# Designing a minibinder for a DUF4242 domain protein

Let's begin with a phenylalanine. It sits in a loop, in a site otherwise built from helices and strands. It belongs to our target, a DUF4242 domain-containing protein from Caldilineaceae, and the sequence we use may be just one domain of that protein.

Here is the target: MLYTTRFRLKESLTPKDMVEVNRLIDTKIIPAANNVEGVRSSACYQSSNGELIMILDVADLATVDRILADKGCQAVFGEFYAHSVRTGGEIFFDRPAWQALYGRTS

And here is our starting minibinder, 72 residues long: SEKEKAVKFLAELLRASLIMLKADEIHNELQIGMPPDEAREQRIEAYMEELKDELREFITEEQLDEIMKAIN

Backbone model:
């Protein structure tokens, strides 16, 4: 399943701030997310409208709870919010997990 | 039964919605520098106990336990 979070960068960022944002993503945020039990992978993408999206491939909903409670993740997102604002998030279920929840009818 | 499958599906969707509500609260606290809400987990647990009591009208204790393992 995917756990996603969207961000917008603050308009007041300087070129020095942009260097720090890229460093935070690559060297702190992605490693911290990957260090949580049940996180299979993480990546950050930029949309055509300039927003960022973090996409985490997670084993289950309990993994999302662990991410939210993780002090390391909280610290690095706290640093990231000096430069950004969260604009949303969403959970995407695997289609096989969807079939298991709705069930087999035959 | 189809009713049992529908209840299980709705419970999983509800859990995902509660987790995303928690995500919104935690990240807002991080954005504005507020201390974590120490009562949040207790509020969620109390709400989940109420939901479990409602679900027991429609599902077995074994089915409820399976759903709660997936949530926790």
């Amino acid at each position: 399943m995917l756990y996603t979070t969207r961000f917008r960068l603050k308009e007041s960022l300087t070129p020095k701030d942009m260097v720090e944002v890229n460093r935070l993503i690559d060297t702190k945020i992605i490693p911290a997310a990957n260090n949580v039990e049940g996180v299979r992978s993480s990546a950050c993408y930029q949309s055509s409208n300039g927003e960022l999206i973090m996409i985490l491939d997670v084993a289950d909903l309990a993994t999302v709870d662990r991410i939210l409670a993780d002090k390391g993740c909280q610290a690095v997102f706290g640093e990231f919010y000096a430069h950004s604002v969260r604009t949303g998030g969403e959970i995407f279920f695997d289609r096989p997990a969807w079939q298991a929840l709705y069930g087999r009818t035959s | 039964s189809e009713k049992e499958k529908a209840v299980k599906f709705l419970a999983e969707l509800l859990r995902a919605s509660l987790i995303m509500l928690k995500a919104d609260e935690i990240h807002n606290e991080l954005q504005i520098g507020m201390p974590p809400d120490e009562a949040r987990e207790q509020r969620i647990e109390a709400y989940m106990e109420e939901l479990k009591d409602e679900l027991r009208e429609f599902i077995t204790e074994e089915q409820l336990d399976e759903i709660m393992k997936a949530i926790n």

Every structure here is a prediction, and every binding outcome is computed from those structures rather than measured.

That phenylalanine is the target's F93. The binder lays its first helix across the site, with E12, L13 and A16 against F93. Further along, the binder's R15 and K22 form salt bridges with the target's D65, and its H27 meets the target's F77, Y81 and R86.

A script chooses the replacements, all in the binder. We compare each design with the parent sequence, meaning the best one so far.

## A39E

We start in the binder's second helix, where A39 makes no lasting contact with the target. It becomes glutamate.

This variant's affinity probably rises above that of the parent sequence, so we carry A39E forward. E39 doesn't engage the target either, but elsewhere the binder's L10, I19 and M34 now reach the target's L101, I91 and V85, respectively. Any benefit seems indirect, perhaps a small change in how the binder sits.

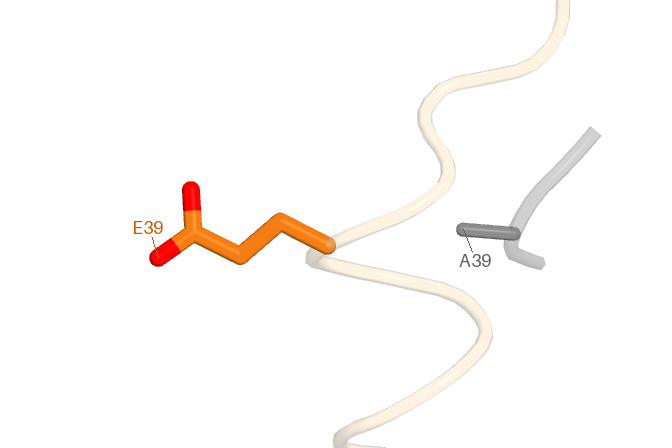
A39E, with the old binder laid onto the new pose, the old side chain gray and the new one orange; target residues, blue in these close-ups, are too distant to appear here. Only one of the repeated predictions is pictured each time, with dashes for its possible hydrogen bonds; the text counts only contacts that most of the models share.

## L13K

Now to the first helix, where L13 rests against the target's F93. We make it lysine.

The prediction is no gain and no loss, and the parent sequence stays. K13 still touches F93, plausibly because the hydrocarbon stretch of lysine can stand in for leucine. The binder's I19 loses the target's I91, and its R40 loses a salt bridge to E90, at no evident cost.

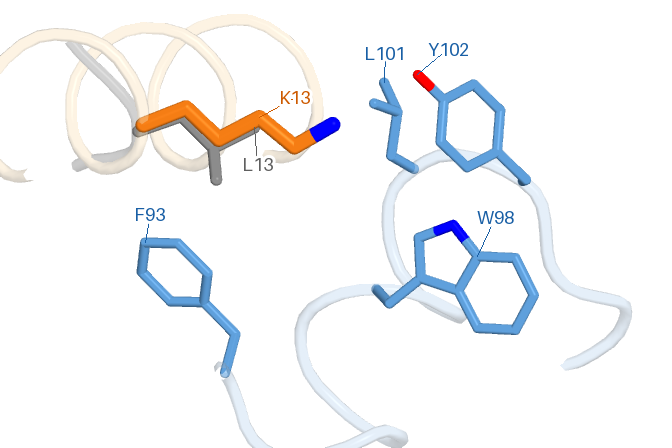
L13K with the target's F93, W98, L101 and Y102.

## I19V and A23E

The binder's I19 lies among the target's L61, V64, D65 and I91, while A23 touches L68. We shorten the first to valine and enlarge the second to glutamate.

The modelled interaction loses strength against the parent sequence, so neither replacement stays. E23 looks productive: it keeps L68, hydrogen-bonds to the target's Y3 and forms a salt bridge with R86. But V19 no longer reaches L61 or D65, and the binder's M20 loses Y3. Lost packing or the cost of burying a charge may outweigh the new bonds; we can't separate the two.

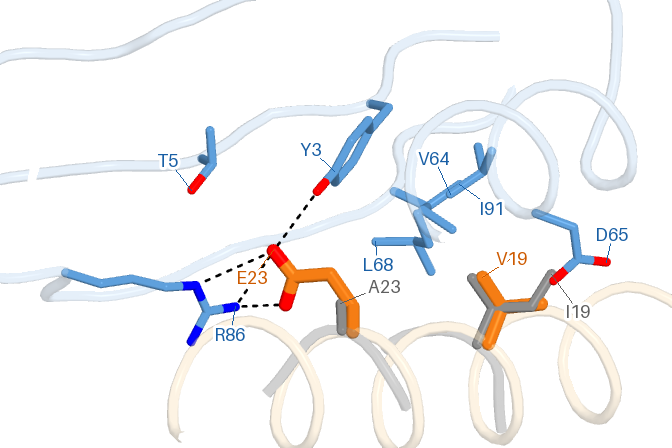
I19V and A23E with the target's Y3, V64, D65, L68, R86 and I91.

## Y47E and F58L

Next come two aromatic residues in the binder's second helix. Y47, which only grazes the target's W98, becomes glutamate. F58, with no regular target contact, becomes leucine.

Predicted affinity climbs, and this design becomes the parent sequence. Neither new side chain settles on the target. The binder's K22 gains contact with the target's L68, while Q31 loses V85 and R40 loses its salt bridge to E90. These contacts don't explain the gain, and neither replacement can claim it alone.

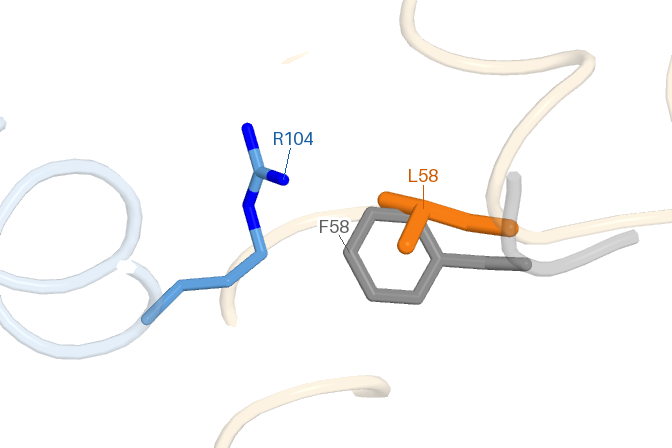
F58L with the target's R104.

## L30R

Near the end of the first helix, the binder's L30 leans on the target's Q74 and Y81. We try arginine.

We drop this one, as it is predicted to bind far worse. R30 touches the same residues, but nearby the binder's I26 loses the target's L68, and H27 loses F77. A long, charged side chain probably unsettles the packing here, and the return of the R40 salt bridge to E90 doesn't compensate.

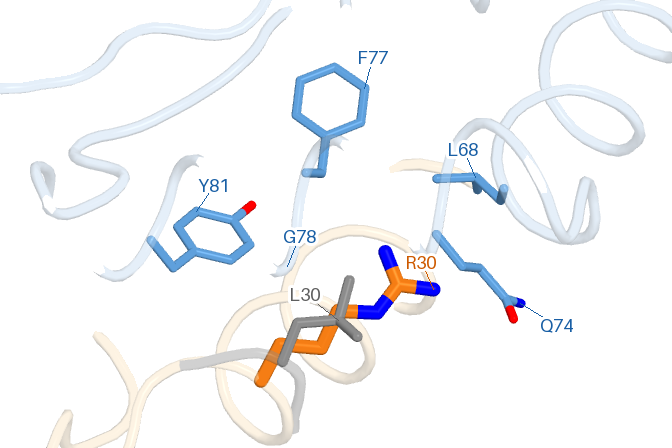
L30R with the target's L68, Q74, F77, G78 and Y81.

## E12Q

Back at the loop, the binder's E12 lies against the target's F93. Glutamine keeps roughly its shape and removes its charge.

The computed interaction loses a great deal of strength, so we keep the parent sequence. Q12 still touches F93, and no other contact changes. The contacts offer no explanation for so large an effect.

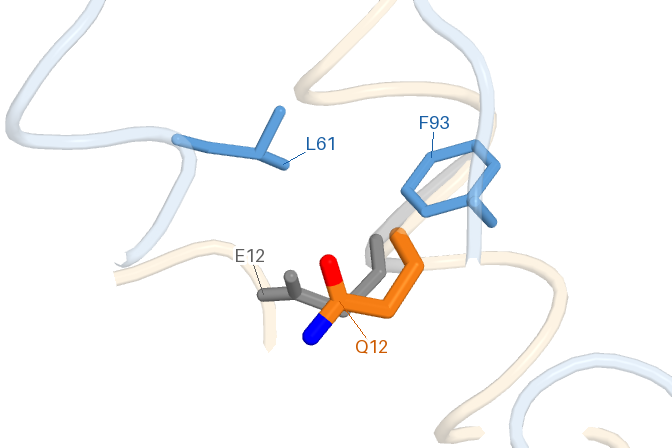
E12Q with the target's L61 and F93.

## E12R

We take the same E12, resting on F93, and reverse its charge with arginine.

Affinity probably sinks far below that of the parent sequence, and we set the design aside. R12 holds on to the target's F93, but the binder's F9 loses it. The binder's R40 also loses a hydrogen bond to the backbone of G89, though it moves away from the like charge of R86. A shift in the overall fit may be responsible.

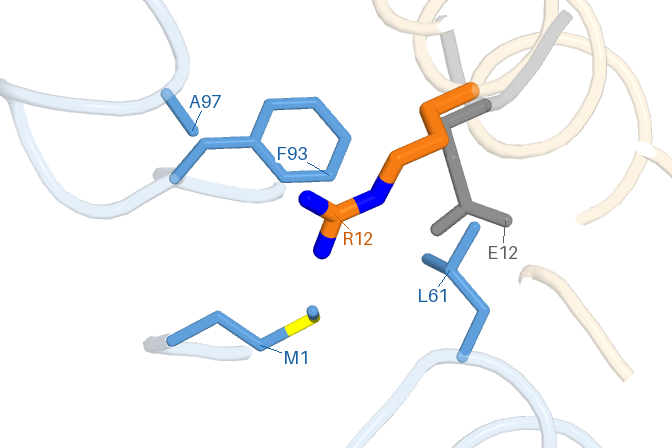
E12R with the target's M1, L61, F93 and A97.

## I32S and L55A

The binder's I32 is in a loop and L55 is in its second helix, and neither stays in touch with the target. They become serine and alanine.

This is another drop, with much poorer binding expected. The new residues also stay clear of the target. The binder's E2 gains a backbone hydrogen bond with the target's R104, but E12 loses F93 and R40 loses its bond to G89. Shrinking hydrophobic side chains could loosen the binder's own fold, though we can't say which replacement matters.

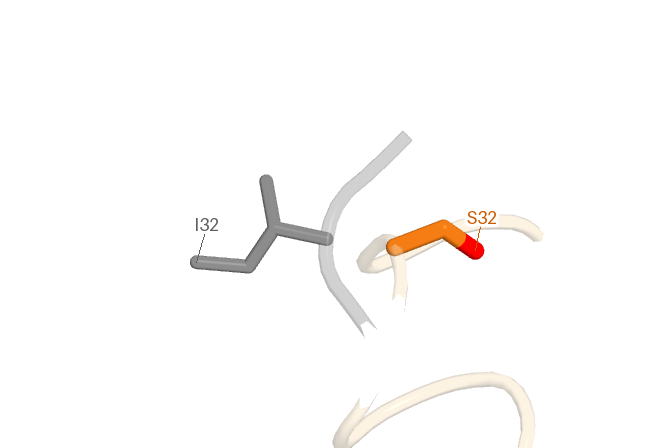
I32S, with no target residue near enough to be drawn.

## F9L

The binder's F9 nestles among the target's F93, A97, W98 and L101. Leucine is still hydrophobic, but smaller and without a ring.

The interaction is predicted to weaken, so F9 stays. L9 keeps A97 and L101 but loses both aromatic partners, F93 and W98. That suggests the phenyl ring supplies the reach and flat surface this patch needs.

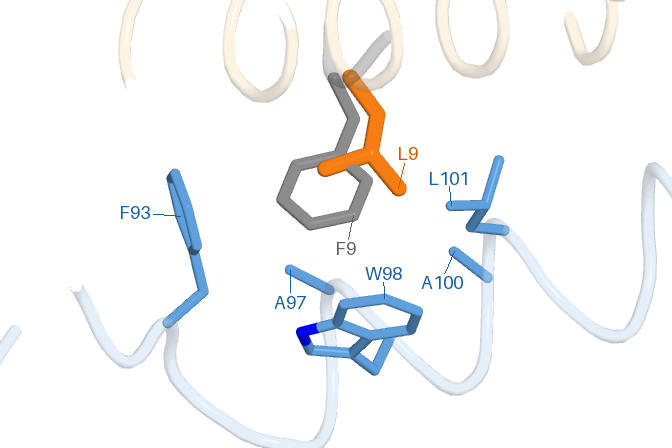
F9L with the target's F93, A97, W98, A100 and L101.

## E2D and E12K

The binder's E2 brushes the target's A100, G103 and R104, and becomes aspartate. Alongside it, E12, against F93, becomes lysine.

This variant's affinity probably falls far short of the parent sequence's, and we don't carry it forward. D2 has no lasting target contact, while K12 keeps F93. The binder's L13 loses W98, and R40 loses its bond to G89. The fit seems to shift at separate places, and we can't assign that to either replacement.

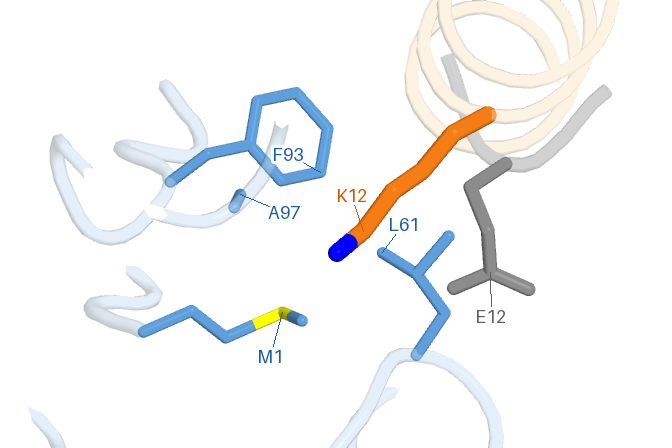
E12K with the target's M1, L61, F93 and A97.

## E12Y

What about an aromatic residue where the binder's E12 meets the target's F93? We try tyrosine.

It is predicted to bind far worse, so we drop it. Y12 touches L61 as well as F93, yet once more the binder's L13 loses W98 and R40 loses G89. An extra local contact may count for little when others slip.

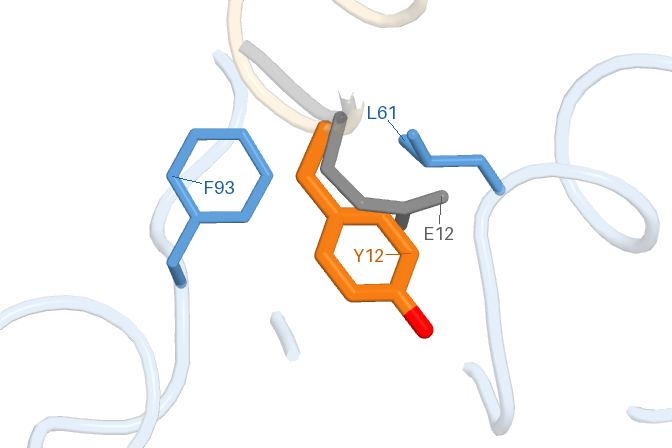
E12Y with the target's L61 and F93.

## F9Y and L13Q

The binder's F9 contacts the target's F93, A97, W98 and L101, and L13 shares F93 and W98. We make both more polar, with tyrosine and glutamine.

The modelled interaction loses strength, and the parent sequence stands. Y9 gives up the old partners for the target's P96, Q13 keeps only F93, and the binder's L10 loses L101. Since position 13 accepts lysine, I suspect the added hydroxyl fits poorly at position 9, but this pair can't establish that.

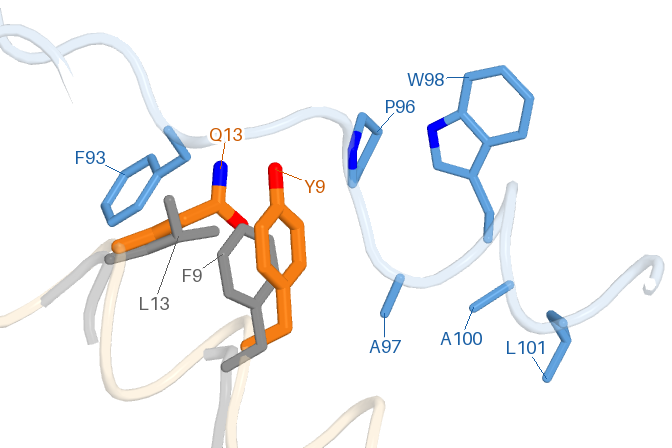
F9Y and L13Q with the target's F93, P96, A97, W98, A100 and L101.

## E2Q

We return to the binder's E2, in glancing contact with the target's A100, G103 and R104, and substitute glutamine.

Affinity probably stays level, so the parent sequence is unchanged. Q2 skims the same residues. The charge at this edge of the interface seems to contribute little, even with R104 nearby.

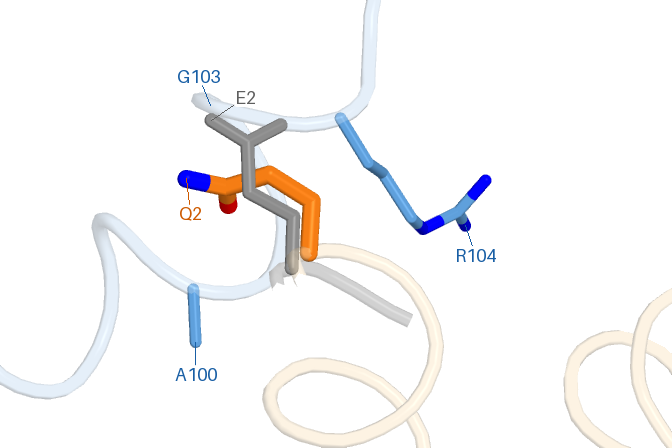
E2Q with the target's A100, G103 and R104.

## A6I

One helical turn along, the binder's A6 only just reaches the target's A100, L101 and R104. We give it the bulk of isoleucine.

We get neither gain nor loss in predicted binding, and we keep alanine. I6 makes firmer contact with L101, but the binder's E12 loses F93. The two effects may simply cancel.

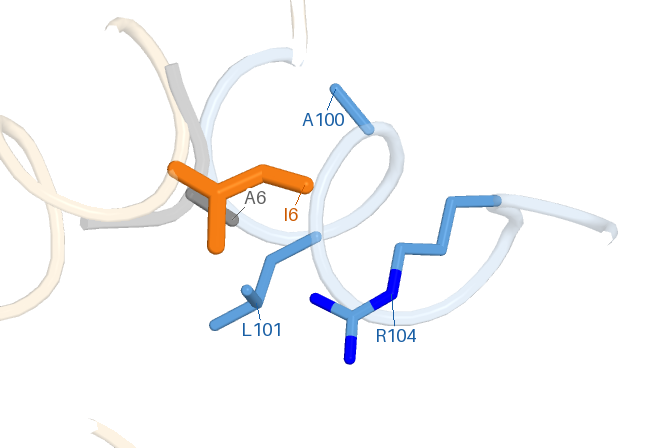
A6I with the target's A100, L101 and R104.

## K5E and E47Y

The binder's K5, which lightly touches the target's A100, becomes glutamate. E47, with no stable target contact, goes back to tyrosine.

The computed interaction weakens against the parent sequence, so we take neither. Neither new residue holds the target. The binder's R40 regains its salt bridge with E90, but L13 loses W98 and K22 loses L68. That lost packing may be the cost, and either replacement could be behind it.

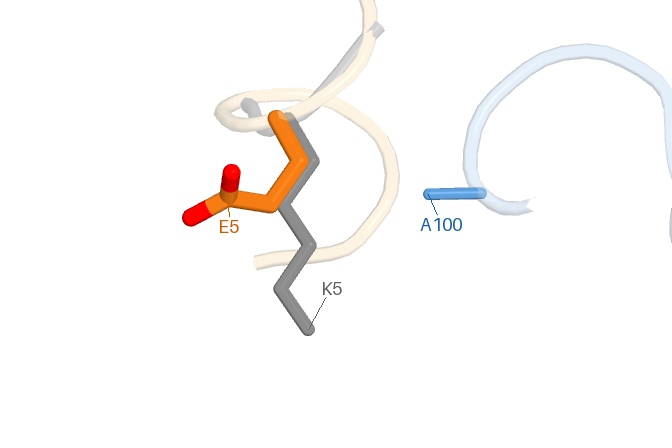
K5E with the target's A100.

## R15N and E54Q

The binder's R15 lies against the target's L61 and forms a salt bridge with D65. It becomes asparagine, while E54, which has no settled target contact, becomes glutamine.

Predicted affinity sinks far below that of the parent sequence, and we discard the pair. N15 keeps L61 but, short and neutral, cannot make the salt bridge. The binder's F9 also loses F93, and K22 loses L68. The missing bridge is the likeliest cause, although E54Q isn't tested separately.

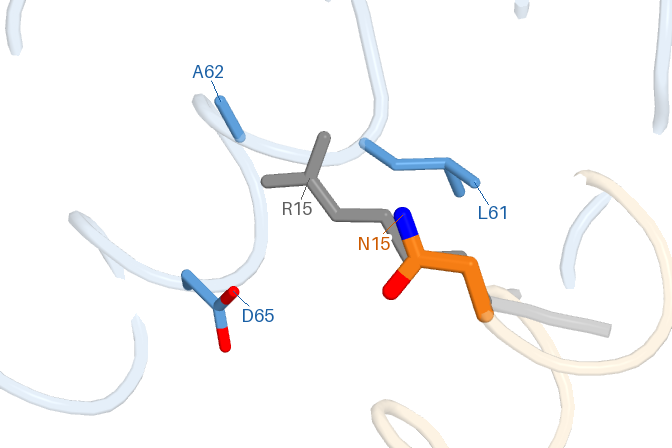
R15N with the target's L61, A62 and D65.

## E12K and I32G

The binder's E12, against the target's F93, again becomes lysine. This time its companion is glycine in place of I32, the loop residue that makes no sustained target contact.

This variant is a keeper, predicted to bind better than the parent sequence. K12 lies against both L61 and F93, G32 stays off the target, and the other contacts hold. Tyrosine also reaches L61 and fares badly, so that contact alone isn't the explanation. Perhaps a more flexible loop lets lysine settle without disturbing its neighbors, but neither replacement is tested alone.

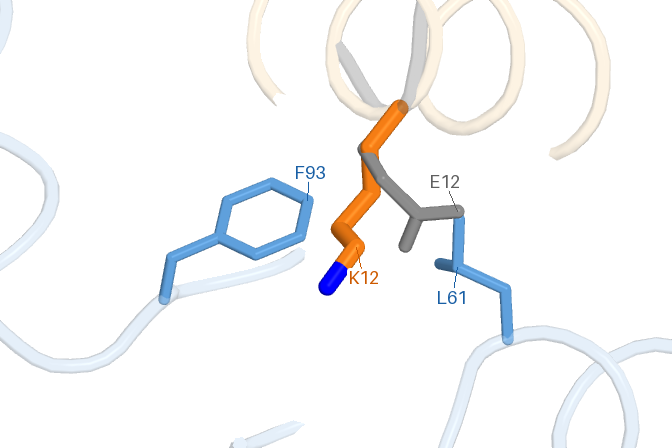
E12K with the target's L61 and F93.

## What this target wants from a binder

That last design is our best overall. It carries E12K, I32G, A39E, Y47E and F58L, has a confidently modelled interface, and is predicted to bind far better than the starting sequence.

Here is its sequence: SEKEKAVKFLAKLLRASLIMLKADEIHNELQGGMPPDEEREQRIEAEMEELKDELRELITEEQLDEIMKAIN

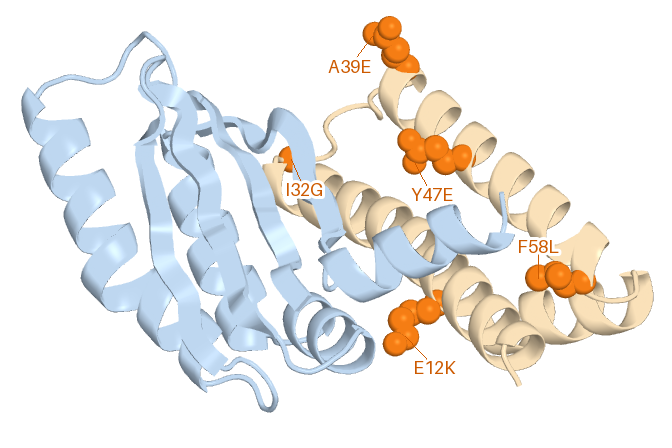
The final complex, with the target pale blue, the binder pale orange and the side chains that differ from the start as orange spheres.

The predictions favor a long first helix that carries nearly the whole interface. At one end, they favor phenylalanine at binder position 9, against the target's F93, A97, W98 and L101. L10, L13 and A16 add hydrophobic contacts around it, and position 13 also tolerates lysine.

In the middle, they favor keeping the binder's R15, which joins K22 in pairing with the target's D65, along with isoleucine at 19 and a small alanine at 23. That evidence comes from paired replacements. At the far end, leucine suits position 30, beside the target's Y81. The binder's H27 hydrogen-bonds to Y81, D24 pairs with R86, and M20 covers Y3 and I91, though none of these is varied.

The predictions argue against leucine at 9, arginine at 30, and glutamine, arginine or tyrosine at 12, where lysine helps only in the design that also has G32. Glutamine at 2 and isoleucine at 6 make little difference. And residues off the interface deserve attention, since every predicted improvement here includes a replacement that makes no lasting contact with the target.